Reading a nanobody against a phage tail assembly protein, one substitution at a time

The target is a phage tail assembly protein, its sequence taken from bacteria and possibly only one domain of the whole. Every structure and every outcome here is computed: we discuss predicted changes in binding, and nobody has measured them.

Target sequence: MEIKLSKEIEFEGKKYAELAIDLDELTGRDLVDAGVEASAITGRPVTDIDKTYQTCVAAKAAKVPPDMLFTLPARDFAKITSRVQNFLLSD

The binder is a nanobody, numbered sequentially along the chain shown, not by an antibody scheme.

Starting nanobody: DVQLVESGGGLVQPGGSLRLSCAASESISGISLLAWYRQGPGEQRELVAVINNKGNAAYADSVKGRFTISRDNAKNMVYLLMSNLRPEDTAVYYCNRHSSSPWGQGTQVTVSS

The predicted pose of the binder on its target:
């Protein structure tokens, strides 16, 4: 899935106008590892509805650091995390 | 682009301890997550420990209570102290900021039964 950003952002010297987020290529290992990563960020256990967890999952799929996704415009961030939440909770 | 170089691996007996080091080529103080991963023979690489820029750490269940991750931003170092090692901990250990970043050569840890 490709998501066009509402504006170009720069992160660590790279410019991004869109992200490719391929959730279907993730494995169960990726989801488990994202949970551990998110727990380090929040200082607490996370669940499938936590924005931080959804961000870490999206970061693995987009092949970017989670830090980058936290810098996105709020509209783009909300769209991405909503897509991840639907992926995690739908059958 | 930060480069991370792992060291400190070796051969150790079950129950032993080992400290891995990860030297960064640039300042890590701006990097929110730094992590240790491992890959055993024929296995998928797995995250074992992660630490954020505030010092909050999280661990995979398989290593909780035995491994300790730490970071020293002043020295641009990340460490993994491994205690009570088991044969199952035998793997190449990698330091990275996230799973999609380029991987280094890693450092081999072998726990001989």
């Amino acid at each position: 899935m490709e998501i066009k950003l509402s504006k170009e952002i720069e992160f660590e010297g790279k410019k991004y106008a869109e992200l490719a987020i391929d959730l279907d290529e993730l494995t169960g290992r990726d989801l488990v590892d994202a949970g551990v990563e998110a727990s380090a960020i929040t200082g607490r256990p996370v669940t499938d509805i936590d924005k931080t967890y959804q961000t870490c999952v999206a970061a693995k799929a987009a092949k970017v650091p989670p830090d980058m996704l936290f810098t996105l415009p709020a509209r783009d961030f909300a769209k991405i995390t909503s897509r991840v939440q639907n992926f995690l909770l739908s059958d | 682009d930060v480069q991370l170089v792992e060291s400190g691996g070796g051969l150790v007996q079950p129950g032993g301890s080992l400290r891995l080091s990860c030297a960064a080529s640039e300042s890590i103080s701006g990097i929110s997550l730094l992590a240790w991963y491992r890959q055993g023979p024929g296995e998928q690489r797995e995250l074992v420990a992660v630490i954020n820029n505030k010092g909050n750490a999280a661990y995979a269940d398989s290593v909780k209570g035995r491994f300790t991750i730490s970071r020293d931003n002043a020295k641009n170092m990340v460490y993994l102290l491994m205690s009570n090692l088991r044969p199952e901990d035998t793997a190449v250990y990698y330091c990275n900021r996230h799973s999609s970043s380029p991987w280094g050569q890693g450092t081999q840890v072998t726990v001989s039964s």

How does this starting design sit? Its CDR2 lies against helical target residues Val36, Ser39 and Ala40, touched by the binder's Val50, Asn52 and Ala58. Framework Leu47 reaches target Asp33, Val36 and Glu37, while framework Gln44 and Glu46 meet target Arg29. In CDR1, Ser32 hydrogen-bonds to target Asp67 and Leu33 rests on target Ile41. In CDR3, Arg97 forms a salt bridge with target Glu12, His98 touches target Pro65, and Ser100 lies against target Lys63. The surface is thus mostly small and greasy, with acidic residues scattered through it.

What happens if two neighbors in CDR1 change together, Ser32→Gly/Leu33→Phe? The variant underperforms in silico by a wide margin, and the starting design remains the running best. Gly32 loses the hydrogen bond to target Asp67. Phe33 keeps target Ile41 and adds Pro66, but Val50 and Asn52 both lose contacts with target Ala40. Perhaps the larger ring disturbs its neighbors; the pair can't tell us which substitution costs more.

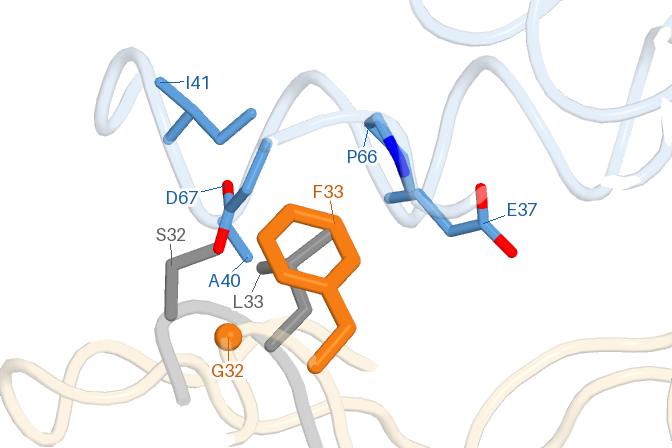
Close-up of Ser32→Gly/Leu33→Phe, with the old side chains gray, the new ones orange and target residues Glu37, Ala40, Ile41, Pro66 and Asp67 blue. Only one of the repeated predictions is pictured each time, with dashes for its possible hydrogen bonds; the discussion ignores those that don't recur across predictions.

Suppose instead that position 32 becomes acidic while a CDR2 tyrosine is trimmed: Ser32→Asp/Tyr59→Ala. How does that fare? It performs about the same in silico, so the running best stays. Asp32 gives up the hydrogen bond and places a negative charge near target Asp67, which ought to be unfavorable, yet no clear loss appears. Residue 59 has only a marginal contact with target Val36 before and after. The contacts don't explain why the result is so even.

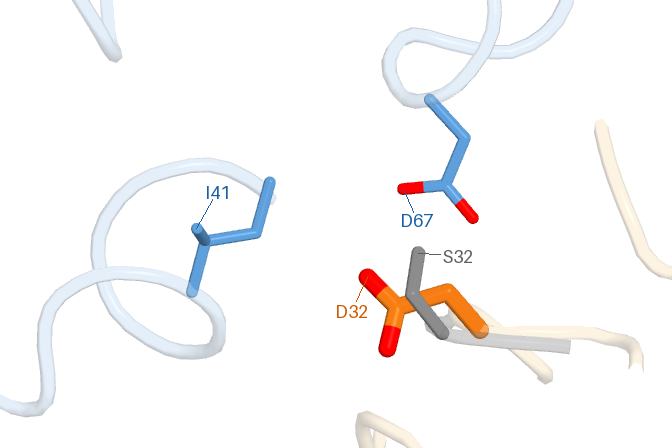
Close-up of Ser32→Asp beside target residues Ile41 and Asp67.

Now to CDR3. Can Ser99→Glu make use of a nearby lysine? It does form a salt bridge with target Lys60, but the variant underperforms in silico and is not kept. Ser99 had little contact with that lysine. Glu99 gains it, yet also brings its negative charge close to target Asp33 and Glu37. His98 picks up contacts with Glu37, while Ser100 no longer rests against target Lys63. A likely reason for the loss is repulsion from the two acids, outweighing one new attraction.

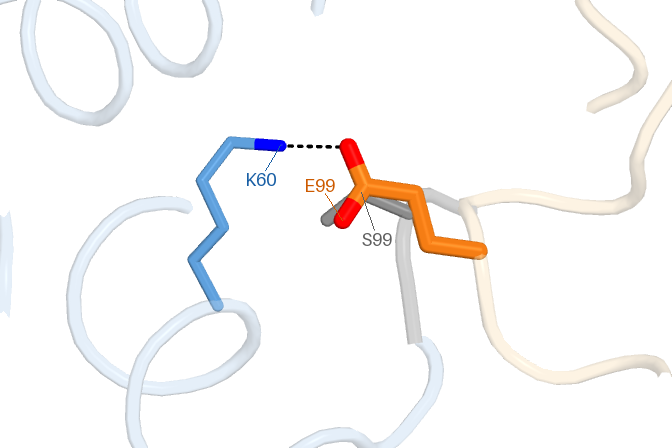
Close-up of Ser99→Glu beside target residue Lys60.

What if the small CDR2 side chains facing the helical surface become long and charged, as Val50→Arg/Ala58→Arg? The variant falls far behind, underperforming in silico, and the running best is unchanged. Before, Val50 touched target Val36 and Ala40, and Ala58 touched those two plus Ser39. For the arginines, the prediction settles on no reliable placement, so there are no new contacts to interpret. Bulk and charge plausibly suit this small, greasy patch poorly, though the two substitutions aren't separated.

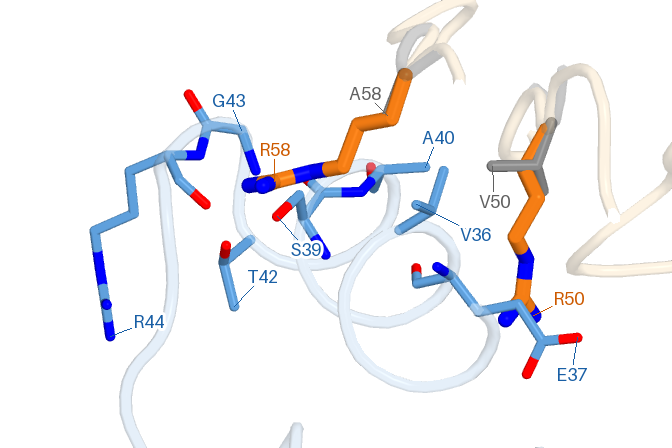
Close-up of Val50→Arg/Ala58→Arg, laid onto the earlier design's pose, near target residues Val36, Glu37, Ser39, Ala40, Thr42, Gly43 and Arg44.

Could an aromatic ring do better in the same loop, with Asn52→Phe? It comes out level in silico, and the running best stays. Asn52 used its side chain to hydrogen-bond to the backbone of target Ala40. Phe52 loses that bond but spreads over target Ala40, Ile41 and Asp67. Around it, Leu33 trades target Ile41 for Pro66, and Val50 trades Ala40 for Glu37. One reading is that the greasy contact gained roughly pays for the polar contact lost.

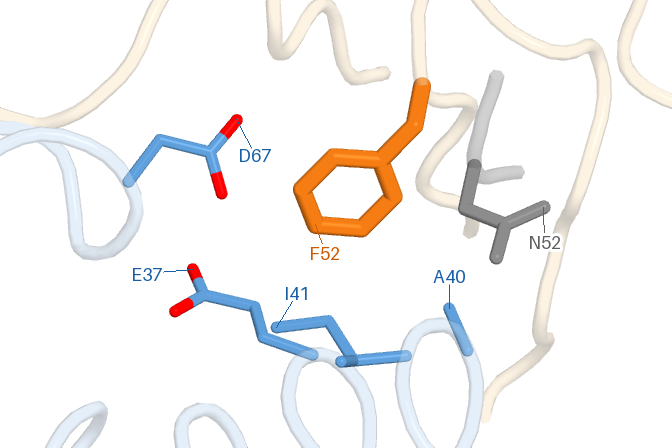
Close-up of Asn52→Phe beside target residues Glu37, Ala40, Ile41 and Asp67.

Return to position 32, this time with a greasy side chain, and add a change in CDR3: Ser32→Leu/Ser100→Asn. What follows? This variant outperforms the starting design in silico and becomes the running best. Leu32 now lies against target Ile41, Asp67 and Phe70, while its own backbone hydrogen-bonds to Asp67. Asn100 still touches target Lys63, and its side chain now hydrogen-bonds to the backbone of Lys60. Leucine's fit with Ile41 and Phe70 is a sensible partial reason, but the two substitutions share the credit.

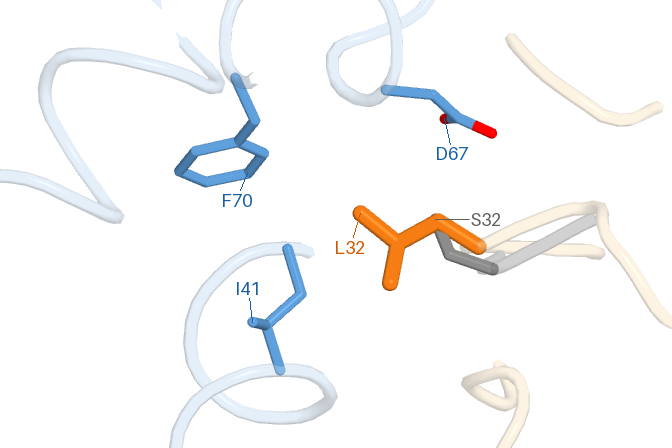
Close-up of Ser32→Leu beside target residues Ile41, Asp67 and Phe70.

Does the side chain at the edge of CDR2 matter? Try Asn56→Gly. The variant is about even in silico, so Leu32 and Asn100 carry on in an unchanged running best. Asn56 has only a slight contact with target Ala40 here, and Gly56 has much the same. Ala58 regains its contact with target Ser39, without visible benefit. With so little contact to lose, an even result is unsurprising.

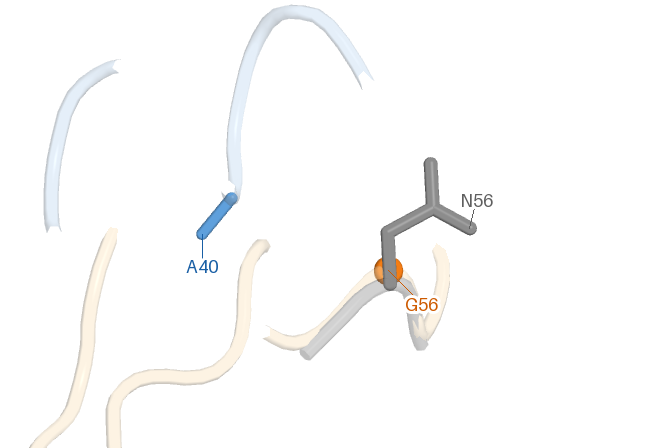
Close-up of Asn56→Gly beside target residue Ala40.

Next, one change in CDR2 and one in CDR3: Asn52→Ser/His98→Asn. Do smaller side chains serve here? The variant outperforms in silico and becomes the new running best. Ser52 keeps both the hydrogen bond to the backbone of target Ala40 and the contact with that residue. Asn98, like His98 before it, has only a glancing contact with the target. Elsewhere, Leu32 gains target Pro66 and Asn56 gains Ala40 and Gly43, while Gln44 and Glu46 lose their contacts with Arg29. Which substitution helps, or whether both do, remains open.

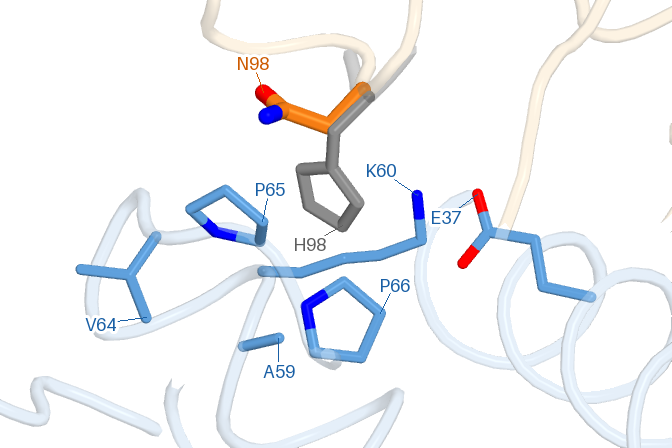
Close-up of His98→Asn near target residues Glu37, Ala59, Lys60, Val64, Pro65 and Pro66.

What about a residue that doesn't face the target at all, in Leu34→Met? The result is about the same in silico, and the running best stands. Neither side chain has a steady target contact. Ser52 loses its packing against target Ala40, but the ranking hardly registers it. One greasy side chain has replaced another of similar size, which may be why so little changes.

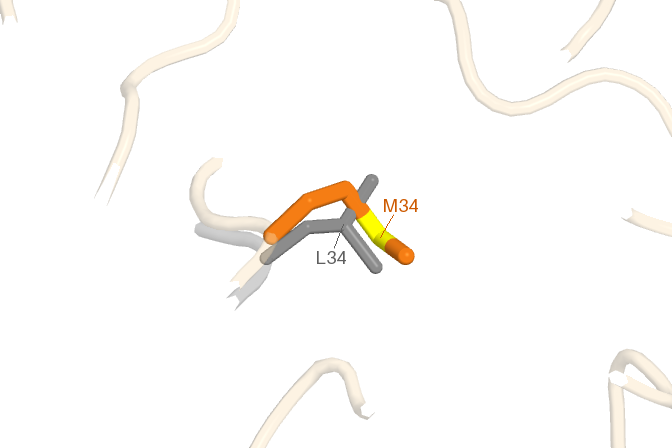
Close-up of Leu34→Met, with no target residue near enough to be drawn.

Its neighbor does face the target. Would Leu33→Trp gain from a broader surface? It underperforms in silico by a large margin, and Leu33 stays in the running best. Trp33 keeps both contacts of Leu33, target Glu37 and Ile41, and adds Pro66. The contact list therefore improves while the ranking collapses. The contacts don't show why; tryptophan's bulk is a reasonable suspect, in keeping with the poor result when Phe33 was tried alongside Gly32.

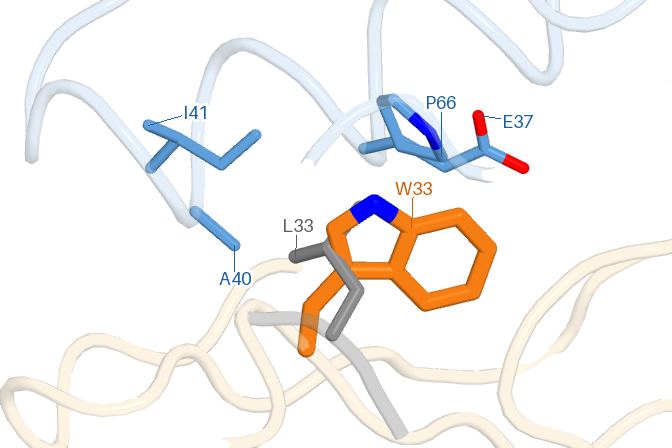
Close-up of Leu33→Trp beside target residues Glu37, Ala40, Ile41 and Pro66.

Can a large side chain help from farther along CDR1, as Gly30→Tyr? The answer is a level result in silico, and the running best is kept. Gly30 only grazes target Asp67, and so does Tyr30. The added ring finds no substantial new contact, which fits the lack of change.

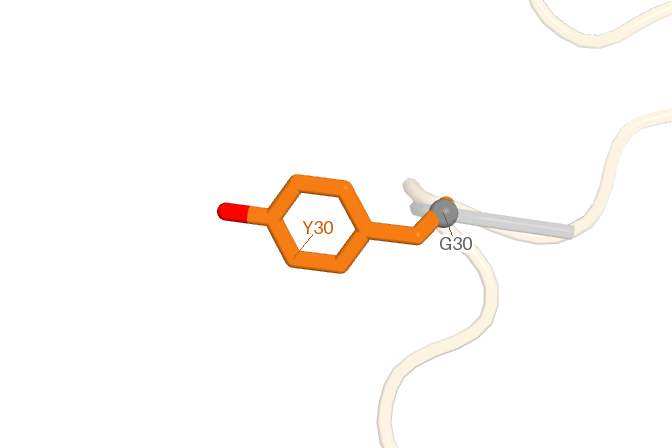
Close-up of Gly30→Tyr, with no target residue near enough to be drawn.

How much does the small methyl group at position 58 contribute? Consider Ala58→Gly/Ser99→Val. The variant performs about the same in silico, and the running best is retained. Gly58 keeps only faint contact with target Val36 and Ala40, and Val50 lets go of Ala40. Against that, the Asn56 side chain gains a hydrogen bond to the backbone of Ala40. Val99 has no steady target contact, where Ser99 had a slight one with Lys60. Small losses and a gain may balance, but the pair hides each share.

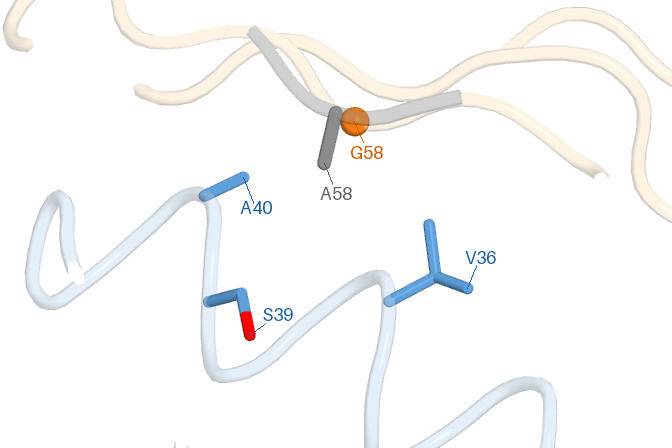
Close-up of Ala58→Gly beside target residues Val36, Ser39 and Ala40.

Position 99 can also be tested alone with a neutral polar side chain: Ser99→Asn. Does it matter? It outperforms in silico, and this variant becomes the running best. Yet Asn99 makes no steady contact with the target. Nearby, Asn100 shifts from target Lys63 to Pro65. The substitution earns the predicted gain, being the only one made, but the contacts don't explain it.

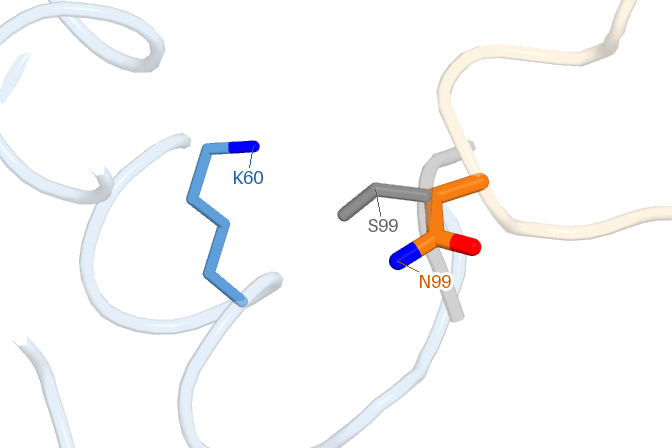
Close-up of Ser99→Asn near target residue Lys60.

What if position 32 goes back to serine while position 100 takes a ring, Leu32→Ser/Asn100→Tyr? The variant underperforms in silico by a large margin, and the running best stays. Ser32 keeps the backbone hydrogen bond to target Asp67 and adds another, but loses the contacts with Ile41, Pro66 and Phe70. Tyr100 touches target Lys63, Val64 and Pro65, more than Asn100 did. The lost greasy contact of Leu32 is a likely contributor, though Tyr100 may share the blame.

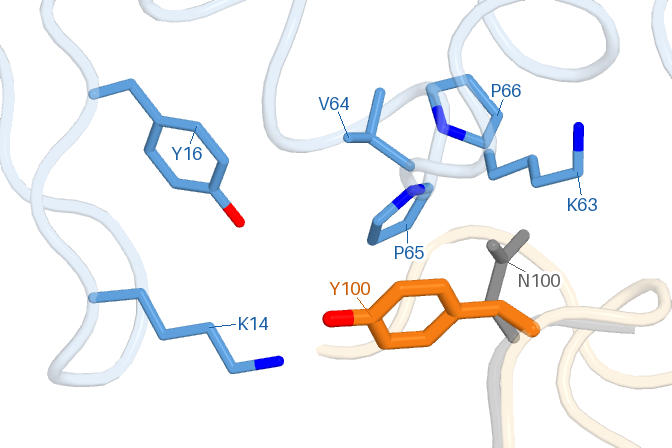
Close-up of Asn100→Tyr beside target residues Lys14, Tyr16, Lys63, Val64, Pro65 and Pro66.

Might a positive charge do better at position 100, with a small change in CDR2, Asn56→Thr/Asn100→Arg? No: it underperforms in silico, and the running best is unchanged. Arg100 keeps target Pro65 and its side chain hydrogen-bonds to the backbone of Lys63, but it lies near the positive charge of Lys14. Thr56 keeps Ala40 and loses Gly43, and Ser52 no longer packs against Ala40. Repulsion from Lys14 is one plausible cost among several changes.

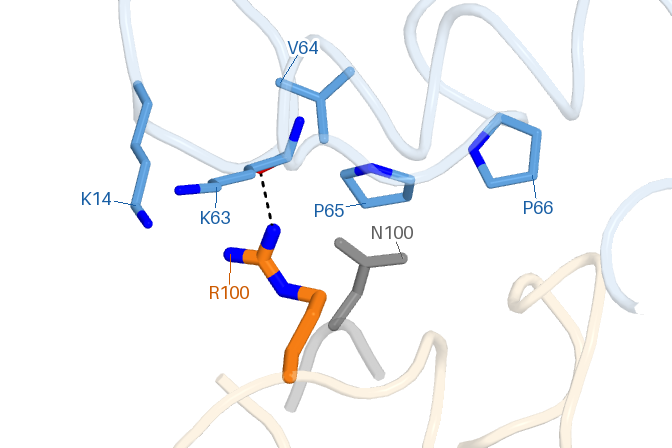
Close-up of Asn100→Arg beside target residues Lys14, Lys63, Val64, Pro65 and Pro66.

Can a polar side chain replace Leu32 if position 58 gains a hydrogen bond, as in Leu32→Asn/Ala58→Ser? The variant underperforms in silico by a wide margin and is set aside. Ser58 does well on paper: its side chain bonds to the backbone of target Val36, and it touches Val36, Ser39 and Ala40. Asn32, however, keeps only slight contact with target Ile41 and Asp67, and loses Pro66 and Phe70. The shortage of greasy contact at position 32 probably weighs heavily, though the pair doesn't prove it.

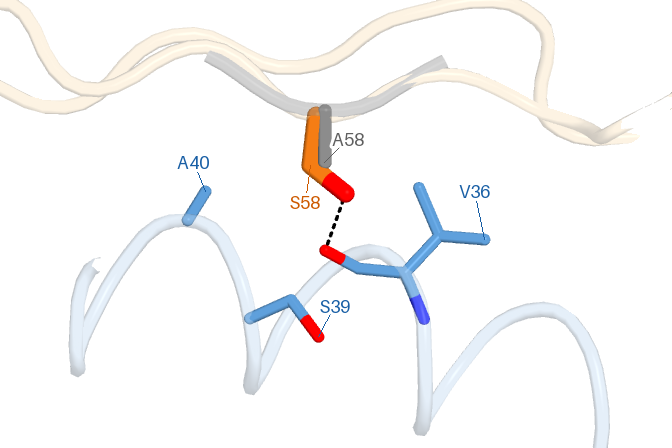
Close-up of Ala58→Ser beside target residues Val36, Ser39 and Ala40.

And what of a greasy side chain at the CDR2 edge, next to a new acid: Asn56→Ile/Tyr59→Glu? This variant underperforms in silico, and the running best holds. Ile56 touches target Ala40 and Gly43, just as Asn56 did. Glu59 has the same marginal contact with target Val36 as Tyr59. The listed contacts don't explain the loss, nor can it be assigned to either substitution.

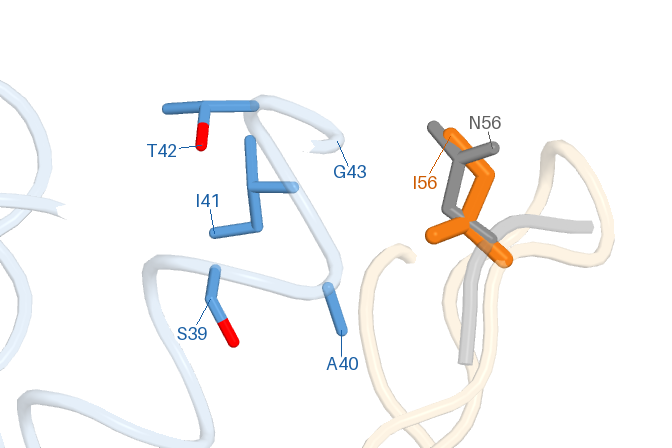
Close-up of Asn56→Ile near target residues Ser39, Ala40, Ile41, Thr42 and Gly43.

The overall best is therefore the variant that brought in Asn99. It carries Leu32, Ser52, Asn98, Asn99 and Asn100, and it far outperforms the starting design in silico.

Final nanobody: DVQLVESGGGLVQPGGSLRLSCAASESISGILLLAWYRQGPGEQRELVAVISNKGNAAYADSVKGRFTISRDNAKNMVYLLMSNLRPEDTAVYYCNRNNNSPWGQGTQVTVSS

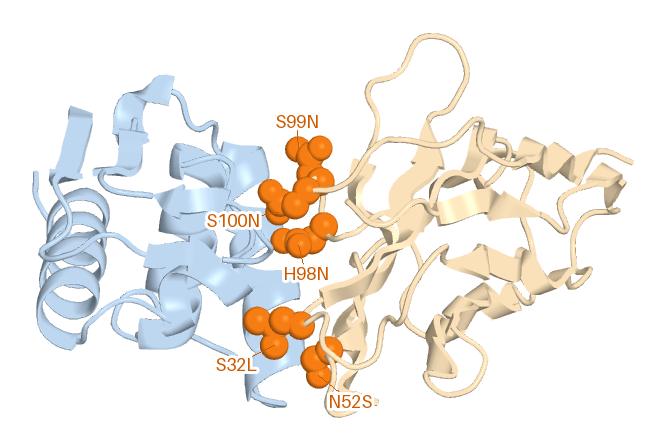
The whole final complex, with the target pale blue, the binder pale orange and the side chains that differ from the start as orange spheres.

So what does this target want from a binder, as far as the predictions go? They favor a greasy, mid-sized side chain at position 32, where leucine meets target Ile41, Pro66, Asp67 and Phe70. Serine, glycine and asparagine appear only in variants that do far worse or in the weaker start, though always alongside another substitution. At position 33 they favor leucine over tryptophan, and probably over phenylalanine: more contact there doesn't mean a better ranking.

In CDR2, the surface around target Val36 and Ala40 appears to suit small side chains. Val50 and Ala58 fit it, glycine at 58 seems tolerated, and the paired arginines fare very badly. At position 52, serine keeps the hydrogen bond to the backbone of Ala40, while phenylalanine merely held level in an earlier background. Asn56 touches Ala40 and Gly43 in the final design, and neither variant replacing it since those contacts formed does better, though both carried a second substitution.

In CDR3, Arg97 pairs with target Glu12 and Asp67, so its positive charge looks worth keeping, although it was never varied. Position 99 favors neutral asparagine and disfavors glutamate, which sits near target Asp33 and Glu37. Position 100 seems to suit asparagine better than tyrosine or arginine, with the doubt that paired substitutions leave. The things to avoid, then, are bulk at position 33, charge against the small CDR2 patch, negative charge near the target's acids, and the assumption that a longer contact list means a stronger predicted binder.